The target was a thioredoxin-like fold domain-containing protein from Denitrovibrio, possibly represented here by a single domain.

Target sequence: MLKIEVFYDGTEDNETPLKAEEIREKYGNKVDLYLLDISEETAPAVYGTINPPAVVLDGKQVYKLEGASSLAGIVKNAIF

The site comprised a helix bearing A20, E21, R24 and E25, a strand running from D32 to L36, and nearby loops that included E40 and E41. The binder was a nanobody, numbered here sequentially along its chain.

Starting sequence: QVQLQESGGGLVQAGDSLRLSCTTSGSISRFFVMGWFRQAPGEEREFGASILITGRTYYADSVKGRFTISRDNAKNTVYLQMNSLKAEDTAVYYCAATRRSVVKSADDFEYWGQGTQVTVSS

Every structure and every effect on binding described here came from computation rather than experiment. A script chose the mutations, and each candidate was built from and compared with the best design so far, called the reference. The first reference was the starting nanobody, which could not be placed on the target with confidence.

The first candidate carried S29F+S101V, replacing serines in CDR1 and CDR3 that had no assignable contacts. Taken as a whole, it was predicted to bind less tightly than the reference. Its placement was also uncertain, so no contact explained the poor showing of the two hydrophobic side chains.

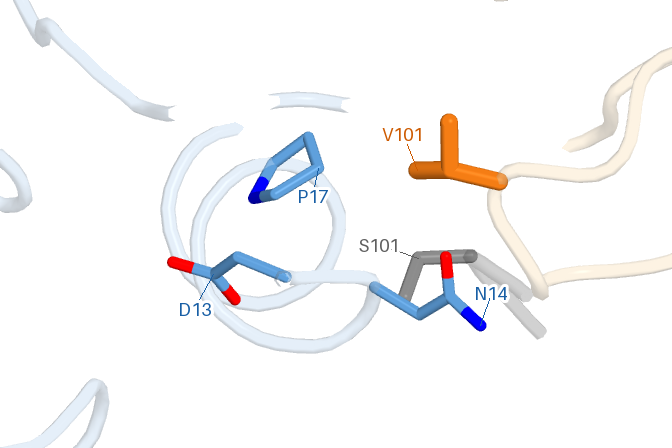
S101V near target D13, N14 and P17, with the old binder laid onto the new pose, the old side chain in gray, the new one in orange and target residues in blue. Throughout, dashed lines are the polar contacts of just the one model drawn; the text goes by what most predictions agree on, which may be fewer bonds.

S101R+V102R put adjacent arginines into CDR3, again at positions without established partners. When the binder took on this pair, its computed engagement with the target was impaired. No reliable binding mode emerged to show why.

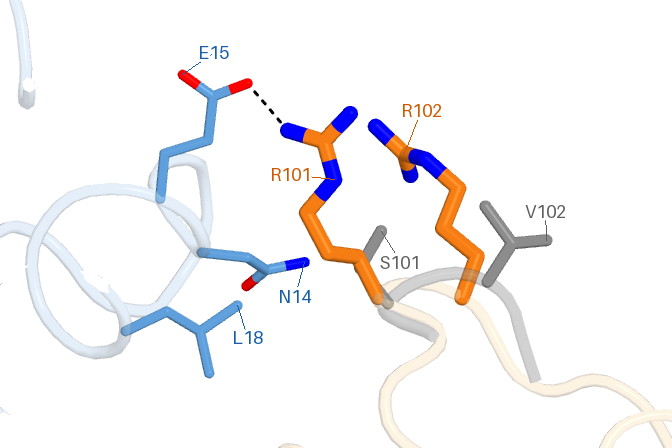
S101R+V102R near target N14, E15 and L18, with the old binder laid onto the new pose.

S27R+K104Q added a positive charge to CDR1 and removed one from CDR3, where neither old residue had defined contacts. For this pair the predicted verdict was favorable, and the candidate became the reference. The nanobody now settled into a definite pose. Its R27 lay against target G10 and T11, formed salt bridges with D37 and E40, and made a hydrogen bond to S39 and a backbone hydrogen bond to E40. Binder Q104 had no persistent partner. A long cationic side chain plausibly anchored CDR1 to this acidic patch, although the two mutations were not tested separately.

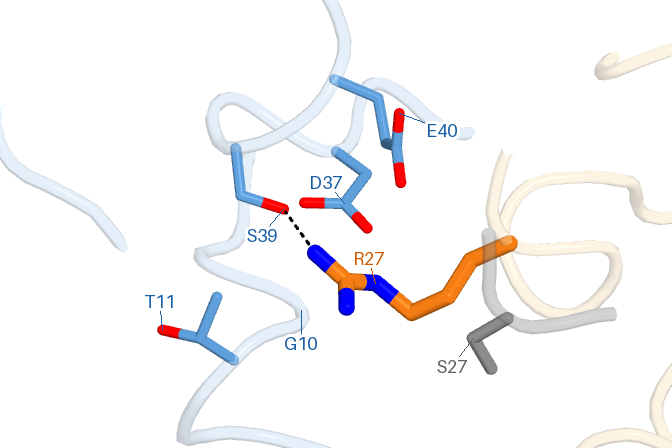
S27R with target G10, T11, D37, S39 and E40.

F32T+T54P altered CDR1 and CDR2. Binder F32 had spanned the target's helix and strand, touching A20, E21, L33, Y34 and L35, while binder T54 had rested on E21. Bearing these substitutions, the binder was expected to bind far less strongly, and it lost its defined pose. Threonine probably could not fill the space left by the ring, and proline may also have distorted CDR2.

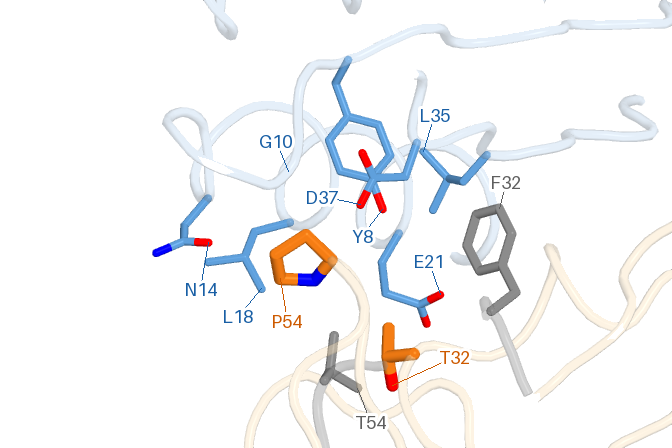
F32T+T54P with target residues including L18, E21 and L35.

V103P+A106E changed two CDR3 residues that had made no lasting contact with the target. This variant was predicted to bind less tightly than the reference. Neither new residue engaged the target steadily, but binder V102 moved from target D32 to R24. The cost may therefore have been indirect, arising from a change in the shape of the loop.

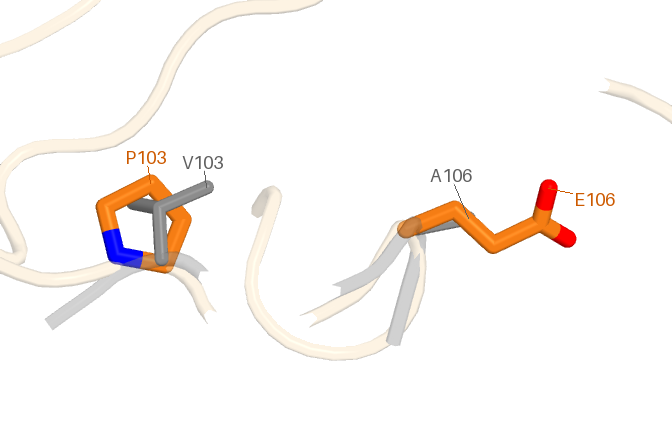
V103P+A106E, with no target residue close enough to be drawn.

F32L+S101A trimmed the phenylalanine between helix and strand and removed a hydroxyl from CDR3. Binder S101 had touched target R24 and L33, hydrogen-bonding to the L33 backbone through both its main chain and its side chain. With these mutations, modelled engagement was severely impaired, and no dependable pose remained. Leucine may have been too poor a substitute for a broad, flat ring, or the serine's hydrogen bond may have been missed.

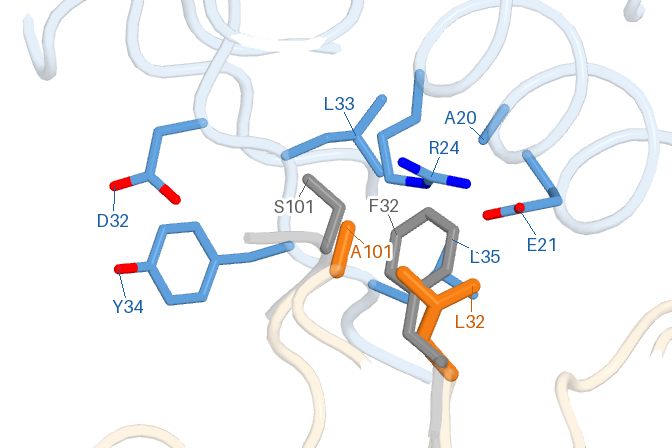
F32L+S101A with target A20, E21, R24 and D32 through L35.

R27S+Q104R removed the arginine that had paired with target D37 and E40 and placed one at a CDR3 position that had no regular contact. The computed verdict was strongly unfavorable. Like the starting nanobody, from which it differed only at position 104, this candidate could not be placed reliably. Its net charge matched that of the reference, which suggested that the location of the charge mattered more than the total.

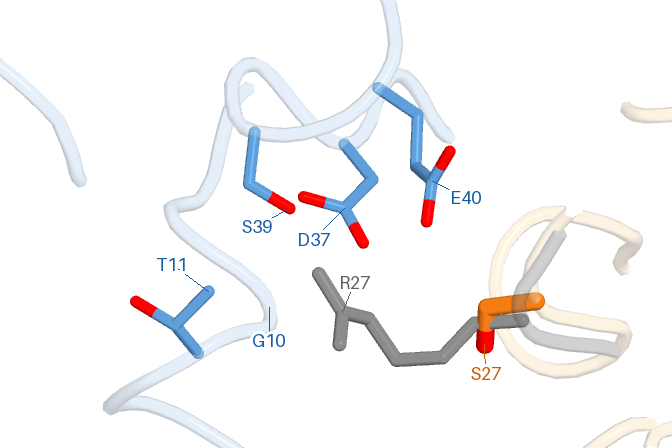
R27S with target G10, T11, D37, S39 and E40.

S29V+S101E replaced the serine that had made a backbone hydrogen bond to target Y8 and the serine bonded to target L33. So substituted, the binder was predicted to bind much less strongly, and its orientation became uncertain. Glutamate may have been poorly tolerated beside the strand backbone and target D32, despite the nearby R24, but its effect could not be separated from that of the valine.

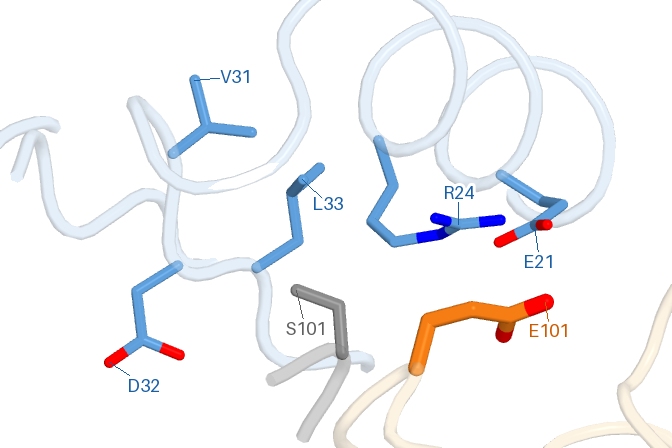
S101E near target E21, R24, V31, D32 and L33, with the variant laid onto the earlier design's pose.

F32S+R100L changed two residues facing the target strand. Binder F32 had covered L33 through L35, and binder R100 had lain against D32 and Y34, forming a salt bridge with the former and a hydrogen bond with the latter. Taken together, the mutations were expected to make binding far less tight. No clear pose survived, plausibly because serine offered little packing surface and leucine could make neither polar interaction.

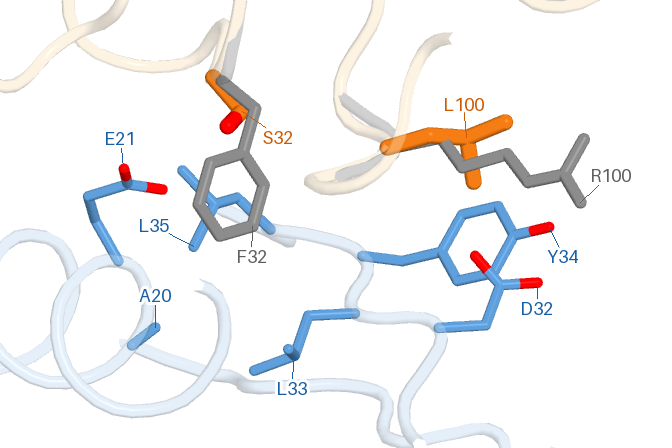
F32S+R100L near target A20, E21 and D32 through L35, with the variant laid onto the earlier design's pose.

I53K+R100H put a charge on a CDR2 position that had touched target P17 and shortened the partner of target D32 and Y34. Once the binder took on both, its predicted engagement was greatly impaired, and it had no trustworthy placement. Histidine, shorter than arginine and mostly neutral, probably could not sustain the salt bridge, while lysine may have suited the nonpolar proline contact poorly.

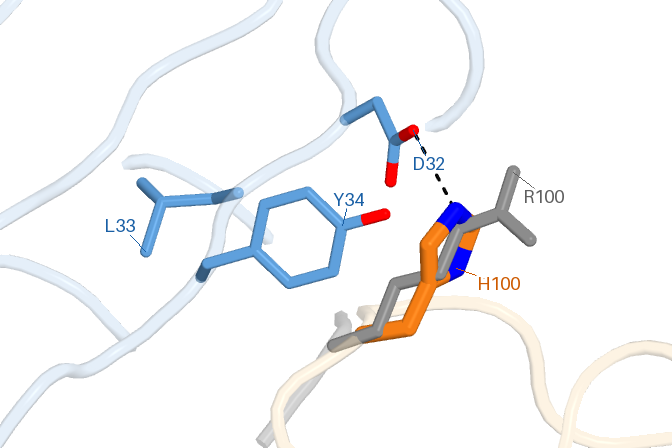
R100H with target D32, L33 and Y34.

G26F+L52I acted at the margins, where binder G26 had grazed target E40 and binder L52 had only brushed E21 and R24. The computed verdict was about neutral, and the reference was retained. The new F26 rested on target E40, and I52 on E21. Binder R30 gained a salt bridge with target E41, and binder F32 and I53 reached target R24 and L35 respectively, while binder R99 lost its packing against E41. The added contacts thus brought no evident advantage.

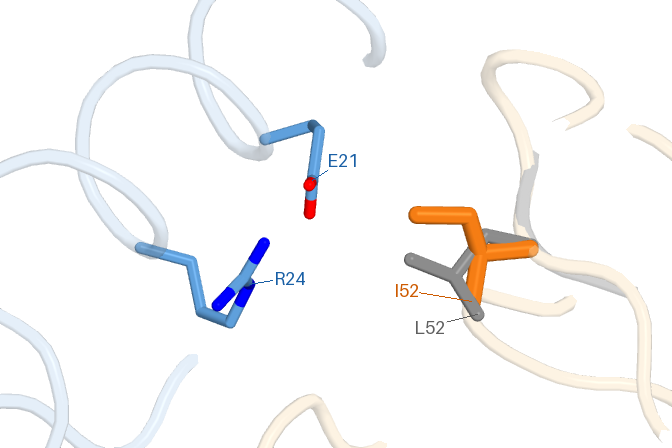
L52I with target E21 and R24.

R27S+S101T removed the arginine at the target's acidic patch and added a methyl group to the serine beside target L33. Bearing this pair, the binder was modelled as binding far less strongly, without a settled pose. Because threonine kept a hydroxyl, the loss of the arginine's salt bridges was the simpler explanation, though a cost at position 101 remained possible.

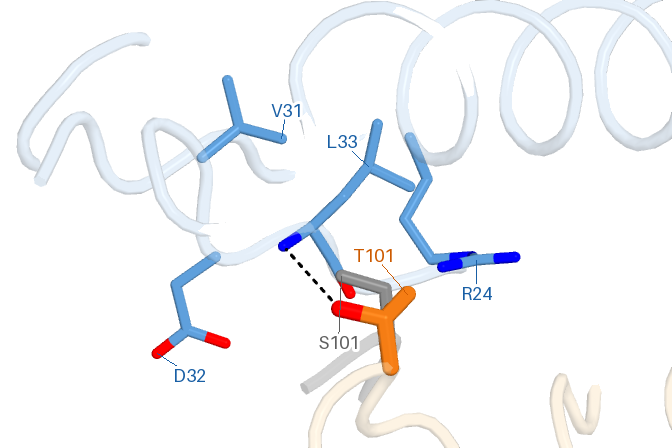
S101T with target R24, V31, D32 and L33.

R56L+R99N neutralized two binder arginines. R56 in CDR2 had paired with target E25. R99 in CDR3 had lain against target L35 and E41, making a main-chain hydrogen bond with the first and a salt bridge with the second. The variant was predicted to bind far less tightly than the reference, and its position on the target was unresolved. Asparagine could in principle have kept the main-chain bond, so lost charge pairing and reach were the likelier causes.

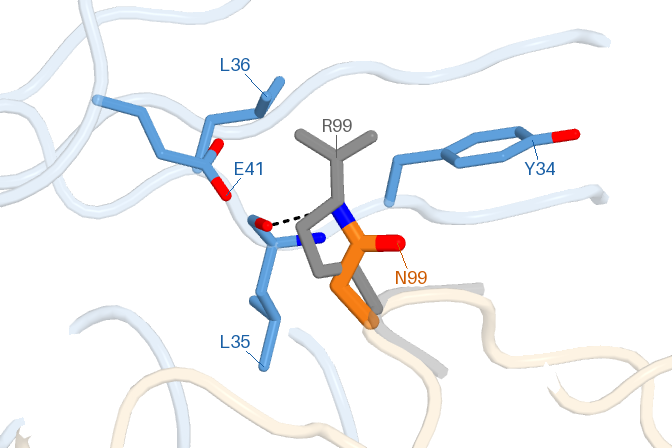
R99N with target Y34, L35, L36 and E41.

R27S+S29L was confined to CDR1, replacing the partner of target D37 and E40 and the serine bonded to target Y8. With these changes, expected engagement was sharply impaired, and the pose was again undefined. Every candidate that restored S27 had fared this way, which supported an anchoring role for arginine, although each had carried a second mutation.

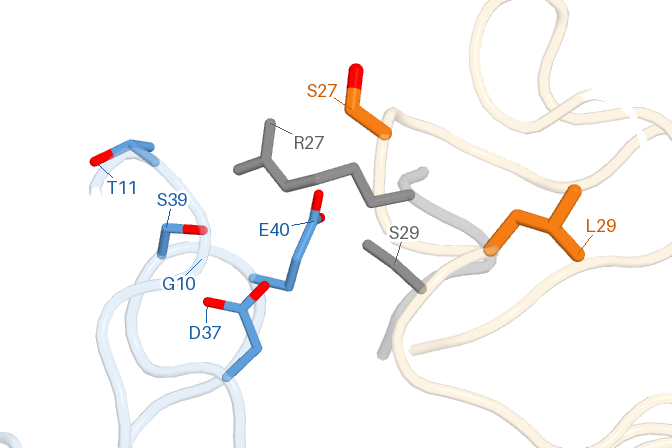
R27S+S29L near target G10, T11, D37, S39 and E40, with the variant laid onto the earlier design's pose.

S29R+S101I put larger side chains in place of the serine next to target Y8 and the serine against target R24 and L33. The predicted verdict was strongly favorable, and this candidate became the reference. In a shifted pose, binder I101 kept the main-chain bond with target L33, packed against R24 and L33, and added a backbone hydrogen bond to R24. Binder R29 only skimmed target Y8 and G10. Binder R30 moved its salt bridge from target E40 to E41 and packed there, and binder L52 settled against target R24, while binder R27 gave up its bonds to target D37 and S39.

Isoleucine may have supplied enough nonpolar bulk against target L33 and the aliphatic stem of R24 to outweigh the lost hydroxyl, as alanine, threonine and the charged residues might not have. Yet the similar valine had appeared in a poorer candidate, on the starting background and alongside S29F. The gain could therefore be assigned only to the pair and the repositioning that came with it.

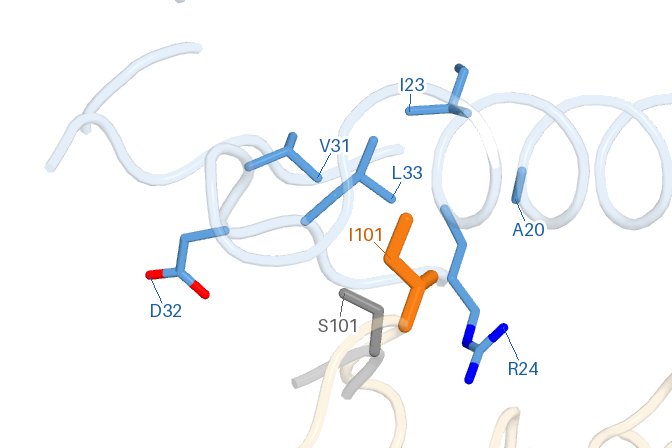
S101I with target A20, I23, R24, V31, D32 and L33.

R56K+R99K exchanged two arginines while keeping their charge. In the new reference, binder R56 had paired with target E25 near the like-charged R24, and binder R99 had bonded to the target L35 backbone, touched L36 and paired with E41. Bearing both lysines, the binder was predicted to bind with roughly unchanged strength, and they were not carried forward. K99 kept the arginine's interactions and also packed against target E41, while K56 bridged to target E21 and E25, still close to R24. Binder R27 regained its bond to target S39, but binder R30 and Y58 lost packing against target E41 and R24 respectively. Set beside R56L+R99N, this suggested that positive charge at one or both positions mattered more than the guanidinium group itself.

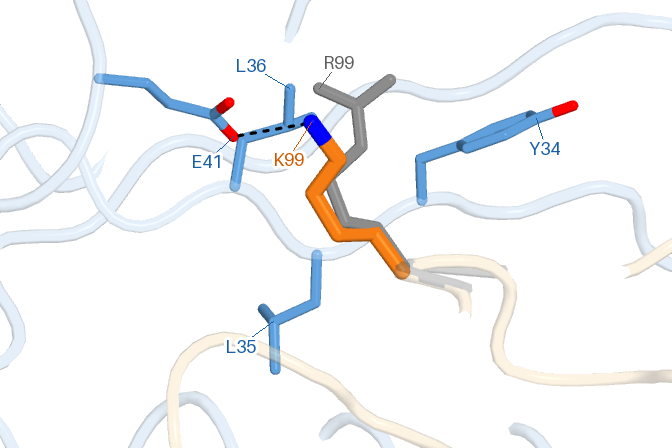
R99K with target Y34, L35, L36 and E41.

R27Y+R99L put bulky neutral residues in place of the arginines paired with target E40 and E41. Taken as a whole, the variant was expected to bind far less tightly than the reference. It had no credible pose, consistent with bulk being unable to replace charge at this acidic loop.

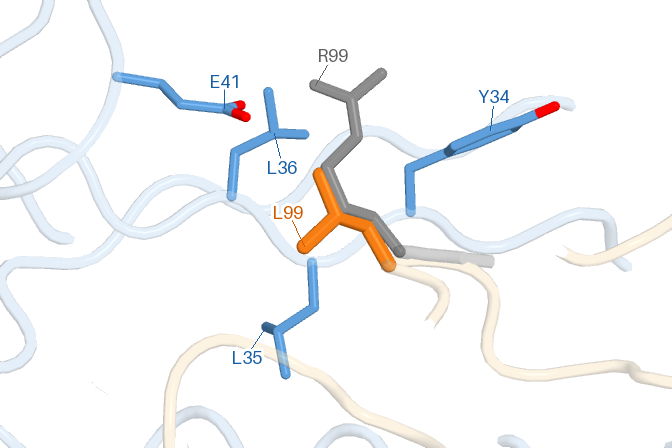
R99L with target Y34, L35, L36 and E41.

The best design overall carried S27R+S29R+S101I+K104Q. It was predicted to bind far better than the starting nanobody, although confidence in its modelled interface was only moderate.

Final sequence: QVQLQESGGGLVQAGDSLRLSCTTSGRIRRFFVMGWFRQAPGEEREFGASILITGRTYYADSVKGRFTISRDNAKNTVYLQMNSLKAEDTAVYYCAATRRIVVQSADDFEYWGQGTQVTVSS

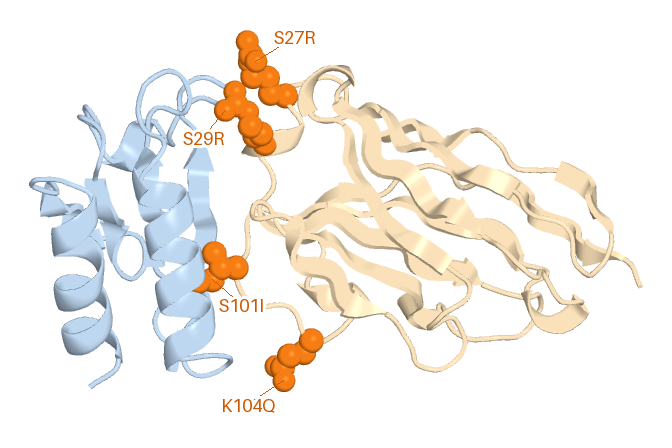
The whole final complex, with the target in pale blue, the binder in pale orange and the side chains that differ from the start as orange spheres.

The predictions favored a binder that combined nonpolar packing between the target's helix and strand with long, positive side chains facing the surrounding acids. Binder R27 met target E40, R30 and R99 met E41, R56 met E25, and R100 met D32 while hydrogen-bonding to Y34. Lysine served about equally well at binder positions 56 and 99. At the center, the preferred residues were an aromatic F32 against target A20, E21, R24 and L35, and an aliphatic I101, introduced together with R29, against target R24 and L33. The main chain at binder positions 99 and 101 fastened CDR3 to the target strand, while binder L52, Y58 and V102 gathered around target R24.

Since all mutations came in pairs, the cautions for single positions remained inferences. The predictions argued against shrinking binder F32, neutralizing positions 27, 56, 99 or 100, placing a charge at 101, or introducing proline at 54 or 103. They favored positive charge within reach of a target carboxylate over extra charge elsewhere or additional packing at the rim.